Designing a nanobody against a bacterial cupin

A protein surface that mixes charged side chains, small hydrophobic patches and exposed backbone poses an awkward chemical problem: a binder must cover it closely while compensating for the water it strips from polar groups. The site considered here, made largely of strands and loops on a bacterial cupin type-2 domain-containing protein, is such a surface. Every structure and binding outcome below comes from computation, with nothing measured.

Target sequence: MEHFTIATVAEESPDFRRVLWTGQHLQLVIMTIPPGSEIGEEVHPDHDQILTFVSGVGEATVAGEKKKIEQGDLVVVPAGTRHNFVNVGPNPLVLYTVYGPPEHPPGTRHRTKAEADSAEHADR

Starting nanobody: QVQLQESGGGLVQAGGSLRLSCAVSGIKFSDLHMYWYRQAPGKQRELVAIISTIEIKNYADSAKGRFTISRDNTKNTVYLQMDNLKPEDTAVYYCNAKRNGVKYWGQGTQVTVSS

Structure prediction before any mutation:
Amino acid sequence: MEHFTIATVAEESPDFRRVLWTGQHLQLVIMTIPPGSEIGEEVHPDHDQILTFVSGVGEATVAGEKKKIEQGDLVVVPAGTRHNFVNVGPNPLVLYTVYGPPEHPPGTRHRTKAEADSAEHADR
Amino acid sequence: QVQLQESGGGLVQAGGSLRLSCAVSGIKFSDLHMYWYRQAPGKQRELVAIISTIEIKNYADSAKGRFTISRDNTKNTVYLQMDNLKPEDTAVYYCNAKRNGVKYWGQGTQVTVSS
């Protein structure tokens, strides 16, 4: 059984992105976005993504529509949809997210957004 | 060319008020998340206030209840109203904007609060 106290695991992570589990069809990832930072605008042409926010305050942009994101909110991003999530609060924006199918190599860890951006360009 | 220009700093007695402005040019202001940071001598730069593109407003604990961030998209300007100023608020205040992973910084404006 793969079992996570997911809110606690996500809150305690020092990493911008960390892959927790990779299956054949789904991938579980946690992210911590520092104040003044963002996930970054992107499109995943072949992956759906569900994001669940644990803590912090964000602004989501999905297909040009903008919305405030708070603790407990869930956002669905279908494949091919332009999106971004910006931390607009004074505390870390913490989330866990599921990709379908897997997006990142198993065991991926990016300590900073700069590391994540470098990896994104290499994977494209 | 993107430019951020702060103004409104100065010397003020404790308990007083100042209003900072940051005028932005060379970029679509309505797309920008706007931030105020400050840096006291010998200290790290710290976040003070945030206002998002849809006017979500947030403050550092040190600023809550005393500072108010606002924006006027018709004037391409973000403001920081600072009330009940304390000597601890003495710092250079920086305007910061972010769009699509690119950060833009102003040159800073000095705020000095005398006891």
């Amino acid at each position: 059984m793969e079992h996570f106290t997911i809110a606690t695991v996500a809150e305690e992570s020092p990493d911008f992105r960390r892959v927790l589990w990779t299956g054949q069809h789904l991938q579980l990832v946690i992210m911590t976005i520092p104040p003044g930072s963002e996930i970054g605008e992107e499109v995943h042409p072949d992956h759906d993504q569900i994001l669940t926010f644990v803590s912090g305050v964000g602004e989501a942009t999905v297909a040009g529509e903008k919305k405030k994101i708070e603790q407990g909110d869930l956002v669905v991003v279908p494949a091919g949809t332009r999106h971004n999530f910006v931390n607009v609060g004074p505390n870390p924006l913490v989330l866990y997210t599921v990709y379908g199918p897997p997006e990142h190599p198993p065991g991926t860890r990016h300590r900073t957004k700069a590391e994540a951006d470098s990896a994104e360009h290499a994977d494209r | 060319q993107v430019q951020l220009q702060e103004s409104g700093g100065g010397l003020v007695q404790a308990g007083g008020s100042l209003r900072l402005s940051c005028a932005v040019s060379g970029i679509k202001f309505s797309d920008l998340h706007m931030y105020w940071y400050r840096q006291a001598p010998g200290k790290q730069r710290e976040l003070v206030a945030i206002i998002s593109t849809i006017e979500i407003k947030n403050y550092a604990d040190s600023a809550k209840g005393r500072f108010t961030i606002s924006r006027d998209n018709t004037k391409n300007t973000v403001y920081l109203q600072m009330d009940n100023l304390k000597p601890e608020d003495t710092a250079v205040y920086y305007c910061n904007a972010k769009r699509n992973g690119v950060k833009y910084w102003g040159q800073g404006t000095q705020v000095t609060v005398s006891s």

Residues are numbered sequentially along each chain, without an antibody numbering scheme, and CDR1, CDR2 and CDR3 are the nanobody's variable loops. Each design is made from the running best, initially the starting nanobody, and compared with it.

What does I56V/Y59D/K103Y, spanning CDR2 and CDR3, do to the starting nanobody? It is predicted to be deleterious. Binder Ile56 originally rests against target Glu59, Lys68 and Val88, while binder Tyr59 and Lys103 only graze the surface. Shortening the isoleucine may sacrifice useful packing, but the design cannot be placed reliably on the target, and no single edit can be blamed.

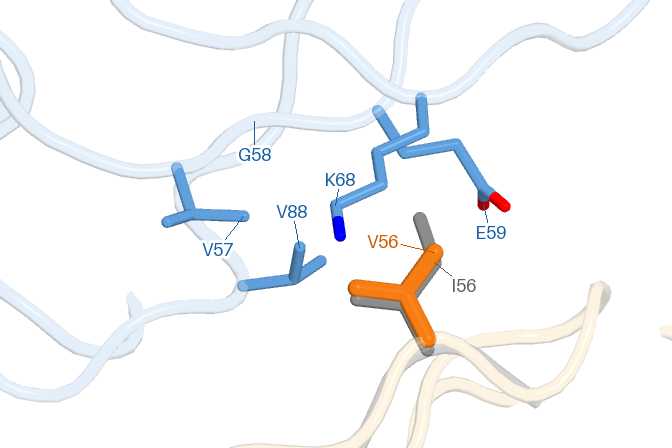
The I56V edit, with the old side chain in gray, the new one in orange, and target residues including Glu59, Lys68 and Val88 in blue. Dashes in these pictures mark polar contacts in a single prediction; only those that persist from model to model count as bonds in the text.

How does N58D/K98Q/G101V fare in the same two loops? This design is expected to be a weaker binder. Beforehand, binder Asn58 and Lys98 hydrogen-bond to the backbone of target Val88 and Gly36, respectively, and the backbone of binder Gly101 bonds to target Glu38. With no dependable model of the new complex, it is unclear which of these bonds suffer.

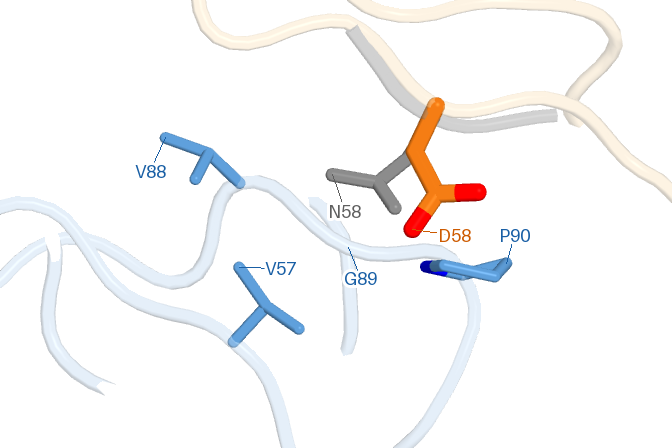
N58D beside target Val57, Val88, Gly89 and Pro90.

What follows from N100L alone, in CDR3? The calculation disfavors it. Binder Asn100 only brushes target Glu38, and the leucine version has no trustworthy bound structure, so the contacts do not explain the result.

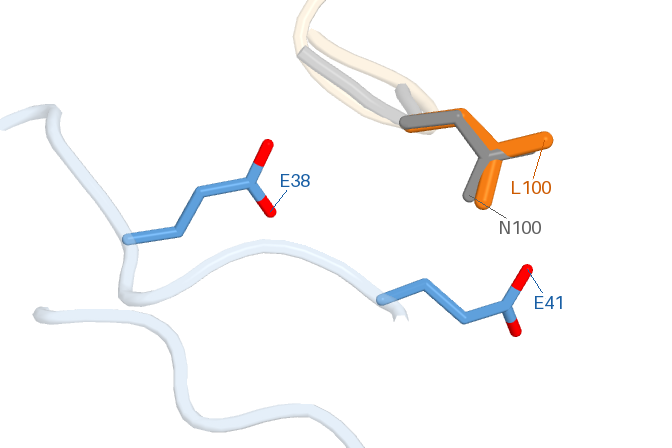
N100L with target Glu38 and Glu41.

What is the effect of L32A/K98H, in CDR1 and CDR3? The design is expected to be a much stronger binder and becomes the running best. Binder position 32 makes no lasting target contact as either leucine or alanine. At binder position 98, lysine's bond to the target Gly36 backbone gives way to histidine packing against target Ser37 and Glu38, and binder Lys103 now bonds to that backbone instead. A compact, mostly neutral ring may suit this loop better than a long cation, though an indirect contribution from L32A cannot be excluded.

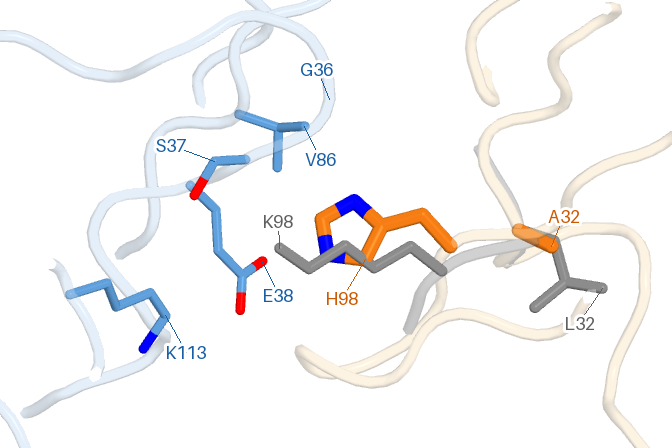
K98H and L32A, with target residues including Gly36, Ser37 and Glu38.

How does the CDR3 combination H98S/N100K/G101Y compare? It is predicted to be strongly deleterious. It removes the histidine ring lying against target Ser37 and Glu38, adds a charge, and puts a bulky tyrosine where glycine's backbone bonds to target Glu38. Lost packing and crowding are both plausible, but no reliable pose emerges to distinguish them.

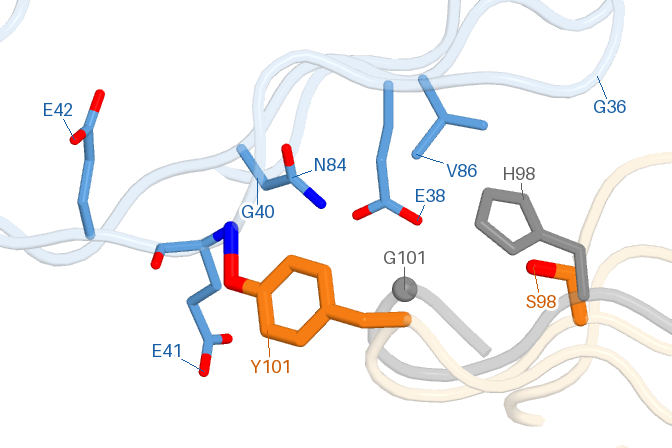
G101Y and H98S near target Gly36, Glu38, Gly40 and Glu41.

What happens with I50P/G101I/K103M, across CDR2 and CDR3? The calculation strongly disfavors it and finds no convincing complex. In the running best, binder Ile50 covers target Val88 and Gly89, while binder Gly101 and Lys103 bond to target Glu38 and Gly36. Proline can disrupt a strand, isoleucine restricts a loop more than glycine does, and methionine lacks lysine's donor group. Any of these could contribute.

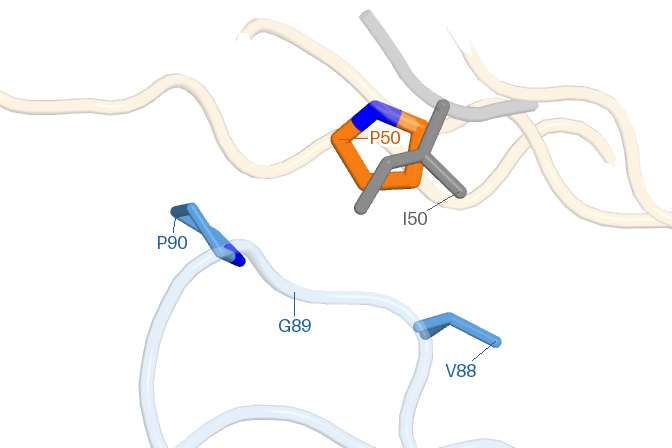
I50P opposite target Val88, Gly89 and Pro90.

What does I54V, the removal of one carbon from a CDR2 side chain, do? The result is expected to be a much weaker binder. Binder Ile54 nestles against target Glu59, Lys66 and Lys67, and its backbone hydrogen-bonds to that glutamate. Valine keeps only the packing with target Lys66. Charged side chains have hydrocarbon stems, and isoleucine's extra reach along them probably helps hold its own backbone in bonding position.

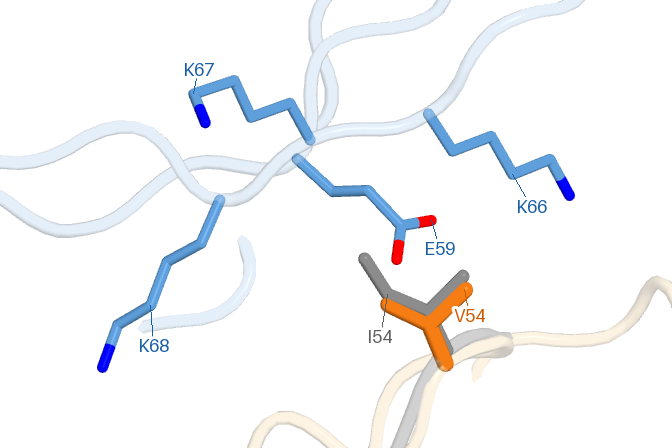
I54V among target Glu59, Lys66, Lys67 and Lys68.

Where does I50P/I54V/I56D, all within CDR2, leave the design? It is heavily disfavored by the calculation, and its placement is uncertain. The three isoleucines together cover target Glu59, Lys66 to Lys68, Val88 and Gly89. I54V is already costly alone, and an aspartate at binder position 56 may add repulsion from target Glu59 to the loss of hydrophobic surface.

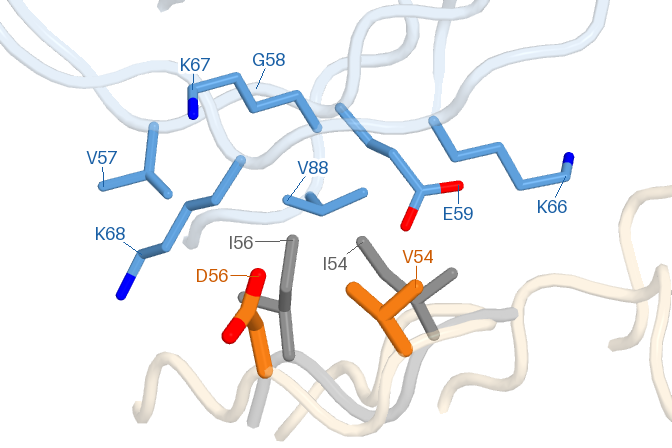
I54V and I56D with target Glu59, Lys66, Lys67, Lys68 and Val88.

How does CDR2 respond to S52N/I54R? The pair is predicted to be highly deleterious. Binder Ser52 and the backbone of binder Ile54 both hydrogen-bond to target Glu59, with the serine also touching target Val88. Asparagine may be too large for that space, and arginine brings positive charge toward target Lys66 and Lys67. Both ideas rest on the earlier structure, since this design has no credible pose of its own.

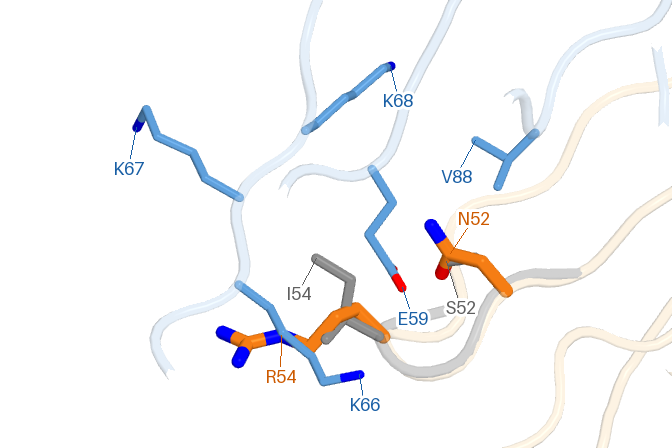
I54R and S52N laid onto the earlier design's pose, near target Glu59, Lys66, Lys67 and Val88.

What comes of Y35D/Y59H/K103Y, with an edit in each loop? A much weaker binder is expected. Binder Tyr35 lies against target Gly36, which aspartate scarcely reaches, and binder His98 loses its packing with target Ser37. Binder position 59 stays marginal, and position 103 retains its bond to the target Gly36 backbone. Loss of the ring at position 35 is therefore a likely cause, although it is not tested alone.

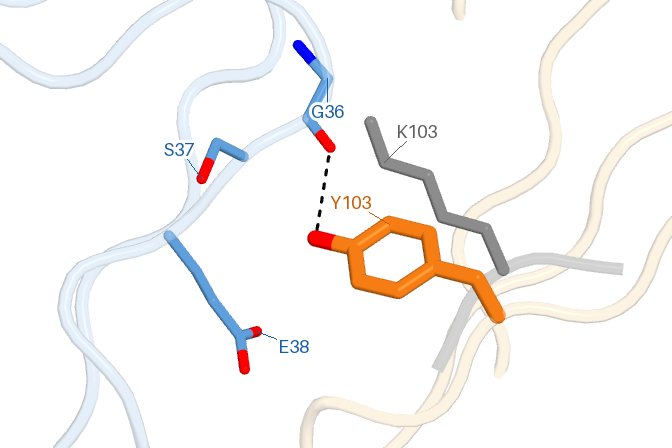
K103Y beside target Gly36, Ser37 and Glu38.

What about G101F by itself, in CDR3? The calculation disfavors it by a wide margin. Glycine's backbone bond to target Glu38 disappears, and phenylalanine instead spreads over target Glu38, Gly40 and Glu41. Binder His98 gains a hydrogen bond to target Glu38 but no longer packs against target Ser37. An aromatic ring on this acidic patch seems a poor exchange for the backbone bond, even though it touches more of the target.

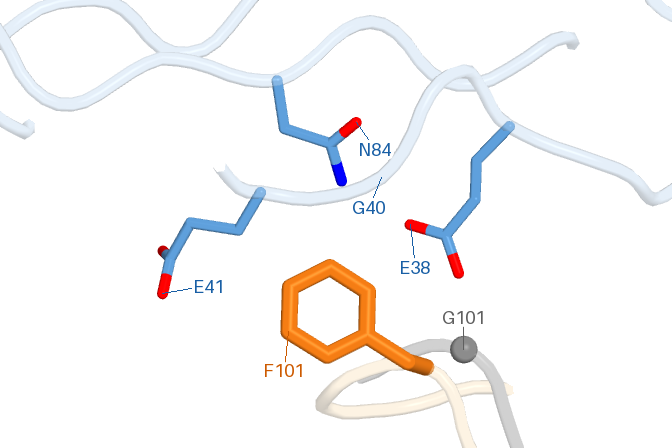
G101F with target Glu38, Gly40, Glu41 and Asn84.

How does the single CDR3 edit H98L turn out? It is predicted to be beneficial and is carried into the running best. Where histidine packs against target Ser37 and Glu38, leucine only skims these residues, along with target Gly36 and Val86. Elsewhere, binder Tyr35 gains a hydrogen bond to the backbone of target Asn87. The benefit may thus be indirect, with leucine allowing a neighbor to settle more favorably.

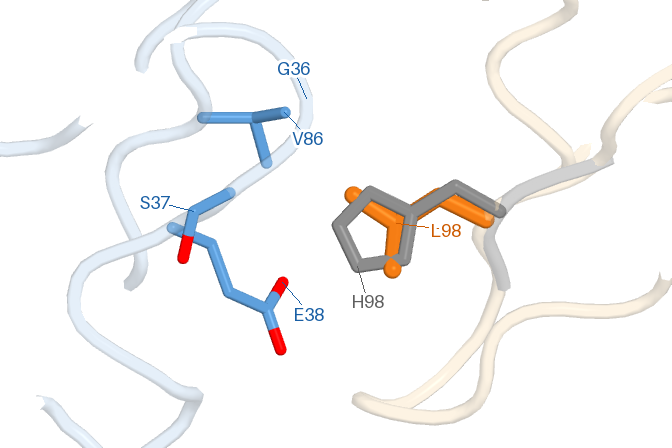
H98L near target Gly36, Ser37, Glu38 and Val86.

What does N58E/G101S/K103N do across CDR2 and CDR3? This design is expected to be a stronger binder, and all three edits join the running best. Binder position 58 trades its bond to the target Val88 backbone for a salt bridge with target Lys68, and its packing shifts from target Gly89 and Pro90 to Val57 and Gly89. Binder Ser101 preserves the backbone bond to target Glu38 and adds hydrogen bonds to target Glu38 and Lys113. Binder Asn103 keeps the bond to target Gly36, and binder Leu98 settles against target Ser37. The charge pairing and the small hydroxyl both look useful, but their contributions cannot be separated.

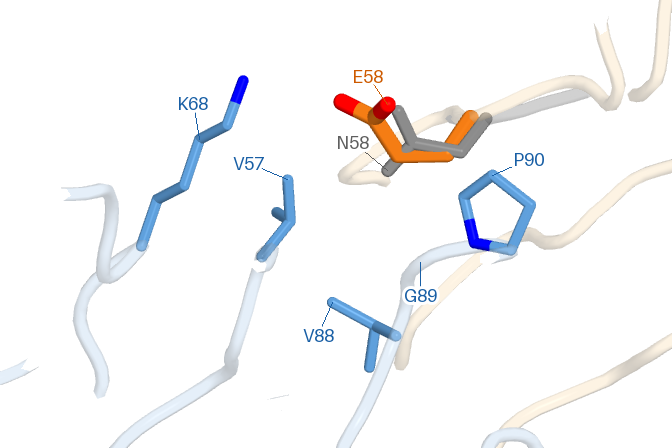
N58E among target Val57, Lys68, Val88, Gly89 and Pro90.

How does S52R/I56L, in CDR2, compare? It is strongly disfavored by the calculation, with no well-defined binding arrangement. Arginine probably cannot fit where binder Ser52 bonds to target Glu59 beside target Val88. Leucine also changes the branching of the side chain that meets target Glu59, Lys68 and Val88, so either edit may matter.

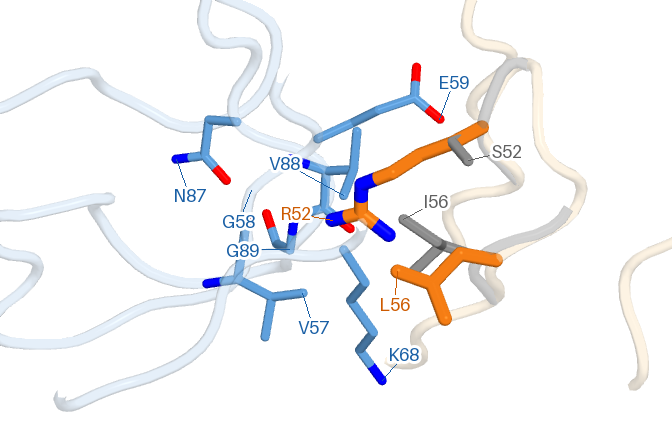
I56L and S52R superimposed on the earlier design's pose, with target Glu59, Lys68 and Val88.

What happens when I50K/S52E introduces opposite charges into CDR2? The effect is predicted to be severely deleterious. Lysine replaces the isoleucine covering target Val88, Gly89 and Pro90, a patch with no charge to pair with. Glutamate replaces a hydrogen-bond partner of target Glu59 with a like charge. Charge burial and repulsion are reasonable inferences, though the new complex cannot be modelled with confidence.

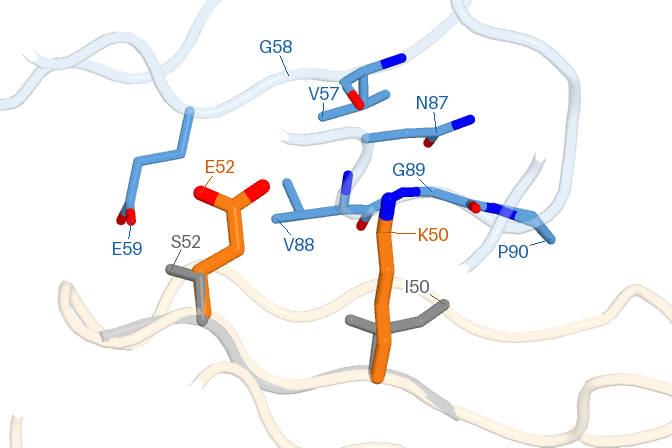
I50K and S52E placed on the earlier design's pose, near target Glu59, Val88, Gly89 and Pro90.

What is the outcome of Y35R/I56F, in CDR1 and CDR2? The design is expected to be a far weaker binder. Both new residues keep their predecessors' partners: target Gly36 and Asn87 for arginine, and target Glu59, Lys68 and Val88 for phenylalanine. However, binder Ile50, Ser52 and Glu58 lose packing with target Pro90, Val88 and Gly89, respectively, while binder Ser101 gains some with target Glu38. The new side chains may be nudging CDR2 off the hydrophobic patch.

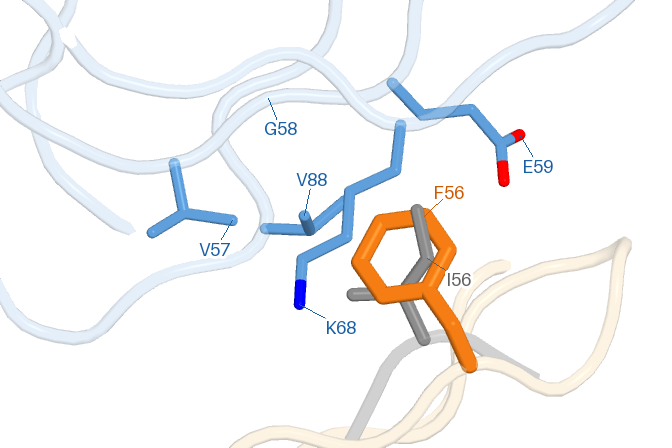
I56F beside target Val57, Glu59, Lys68 and Val88.

What does Y59N do at the end of CDR2? It is predicted to be neutral and is not carried forward. Tyrosine and asparagine each make only glancing contact with target Pro90, which suggests that this binder side chain contributes little to the interface.

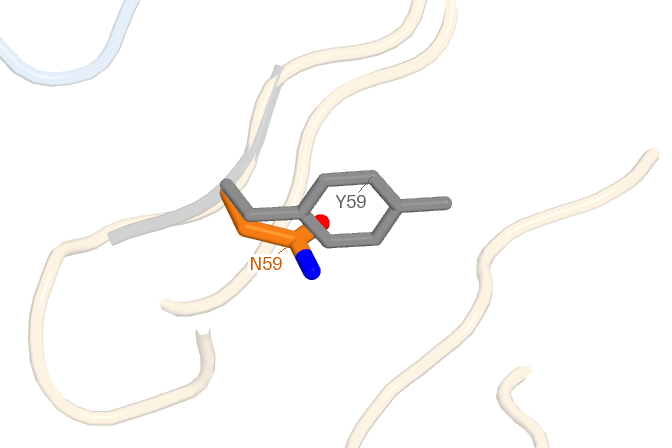
Y59N, with no target residue close enough to be drawn.

How does the CDR2 pair T53P/I56F fare? The calculation strongly disfavors it. Binder Thr53 hydrogen-bonds to target Glu59 and Lys66, whereas proline, lacking both a hydroxyl and a backbone NH, merely grazes the glutamate. Phenylalanine keeps target Lys68 and Val88 but exchanges target Glu59 for Val57. Binder Ile54 loses its backbone bond to target Glu59, and binder Ile50 and Ser52 lose some packing. New contact from binder Leu98 and Ser101 to target Glu38 apparently cannot offset the disrupted CDR2 network.

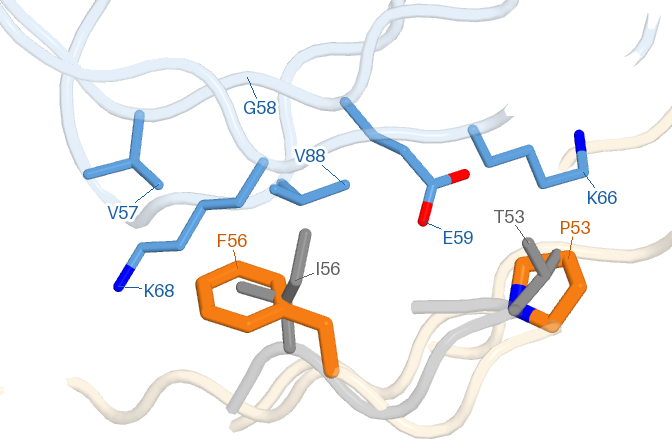
I56F and T53P with target Val57, Glu59, Lys66, Lys68 and Val88.

What results from E55G/L98K/N103K, in CDR2 and CDR3? A much weaker binder is expected. Binder Lys98 replaces leucine's contact with target Ser37 by packing against target Gly36 and forming a salt bridge with target Glu38. Binder position 55 still has no steady contact, and position 103 still bonds to target Gly36. Elsewhere, binder Tyr35 loses its bond to target Asn87, and binder Glu58 loses its salt bridge with target Lys68 while taking over from binder Ile50 against target Pro90. The new salt bridge seems not to repay these losses, though no edit is isolated.

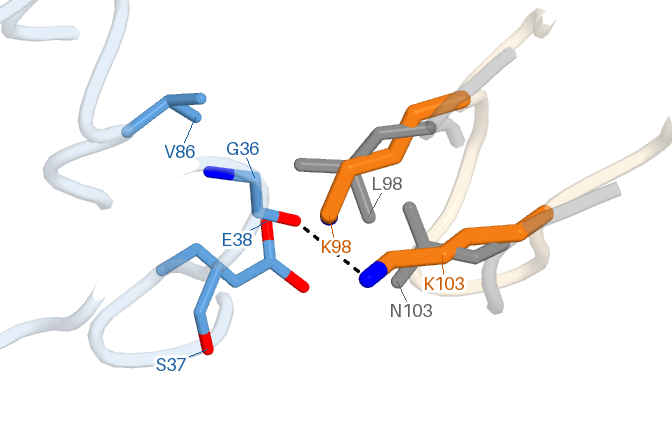
L98K and N103K near target Gly36, Ser37, Glu38 and Val86.

The best design overall carries L32A/N58E/K98L/G101S/K103N, with position 98 reaching leucine by way of histidine. It is expected to be a much stronger binder than the starting nanobody, and its interface is predicted with confidence.

Final sequence: QVQLQESGGGLVQAGGSLRLSCAVSGIKFSDAHMYWYRQAPGKQRELVAIISTIEIKEYADSAKGRFTISRDNTKNTVYLQMDNLKPEDTAVYYCNALRNSVNYWGQGTQVTVSS

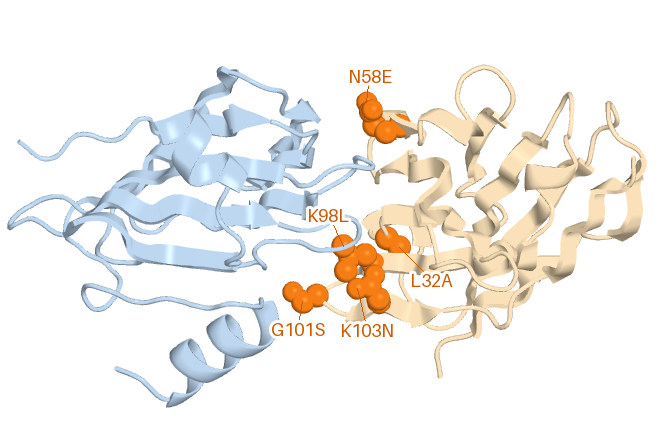
The whole final complex, with the target in pale blue, the binder in pale orange, and side chains that differ from the start as orange spheres.

The predictions favor a binder that surrounds target Glu59 with hydrogen-bond donors: binder His33, Ser52, Thr53 and the backbone of Ile54. Around these they favor closely fitted aliphatic side chains, with binder Ile54 along target Lys66 and Lys67, binder Ile56 against target Lys68 and Val88, and binder Ile50 and framework Leu47 on the patch from target Val88 to Pro90. In the favored combination, binder Glu58 pairs with target Lys68, and binder Tyr35 spans target Gly36 and Asn87.

Facing the target loop from Gly36 to Glu38, the predictions prefer leucine to histidine at binder position 98, a small residue that preserves the backbone bond at 101, and a hydrogen-bonding residue at 103. Serine and asparagine fill the last two roles, though they are supported only as part of a group of edits. The clearest things to avoid are shortening binder Ile54, putting a large hydrophobic ring at 101 and replacing Asn100 with leucine. Combined edits also argue against proline at binder positions 50 and 53, larger residues at 52, reshaping 56, and charges at 35, 50 or 54. Throughout, the predictions favor new contacts that leave the surrounding hydrogen bonds and packing largely intact.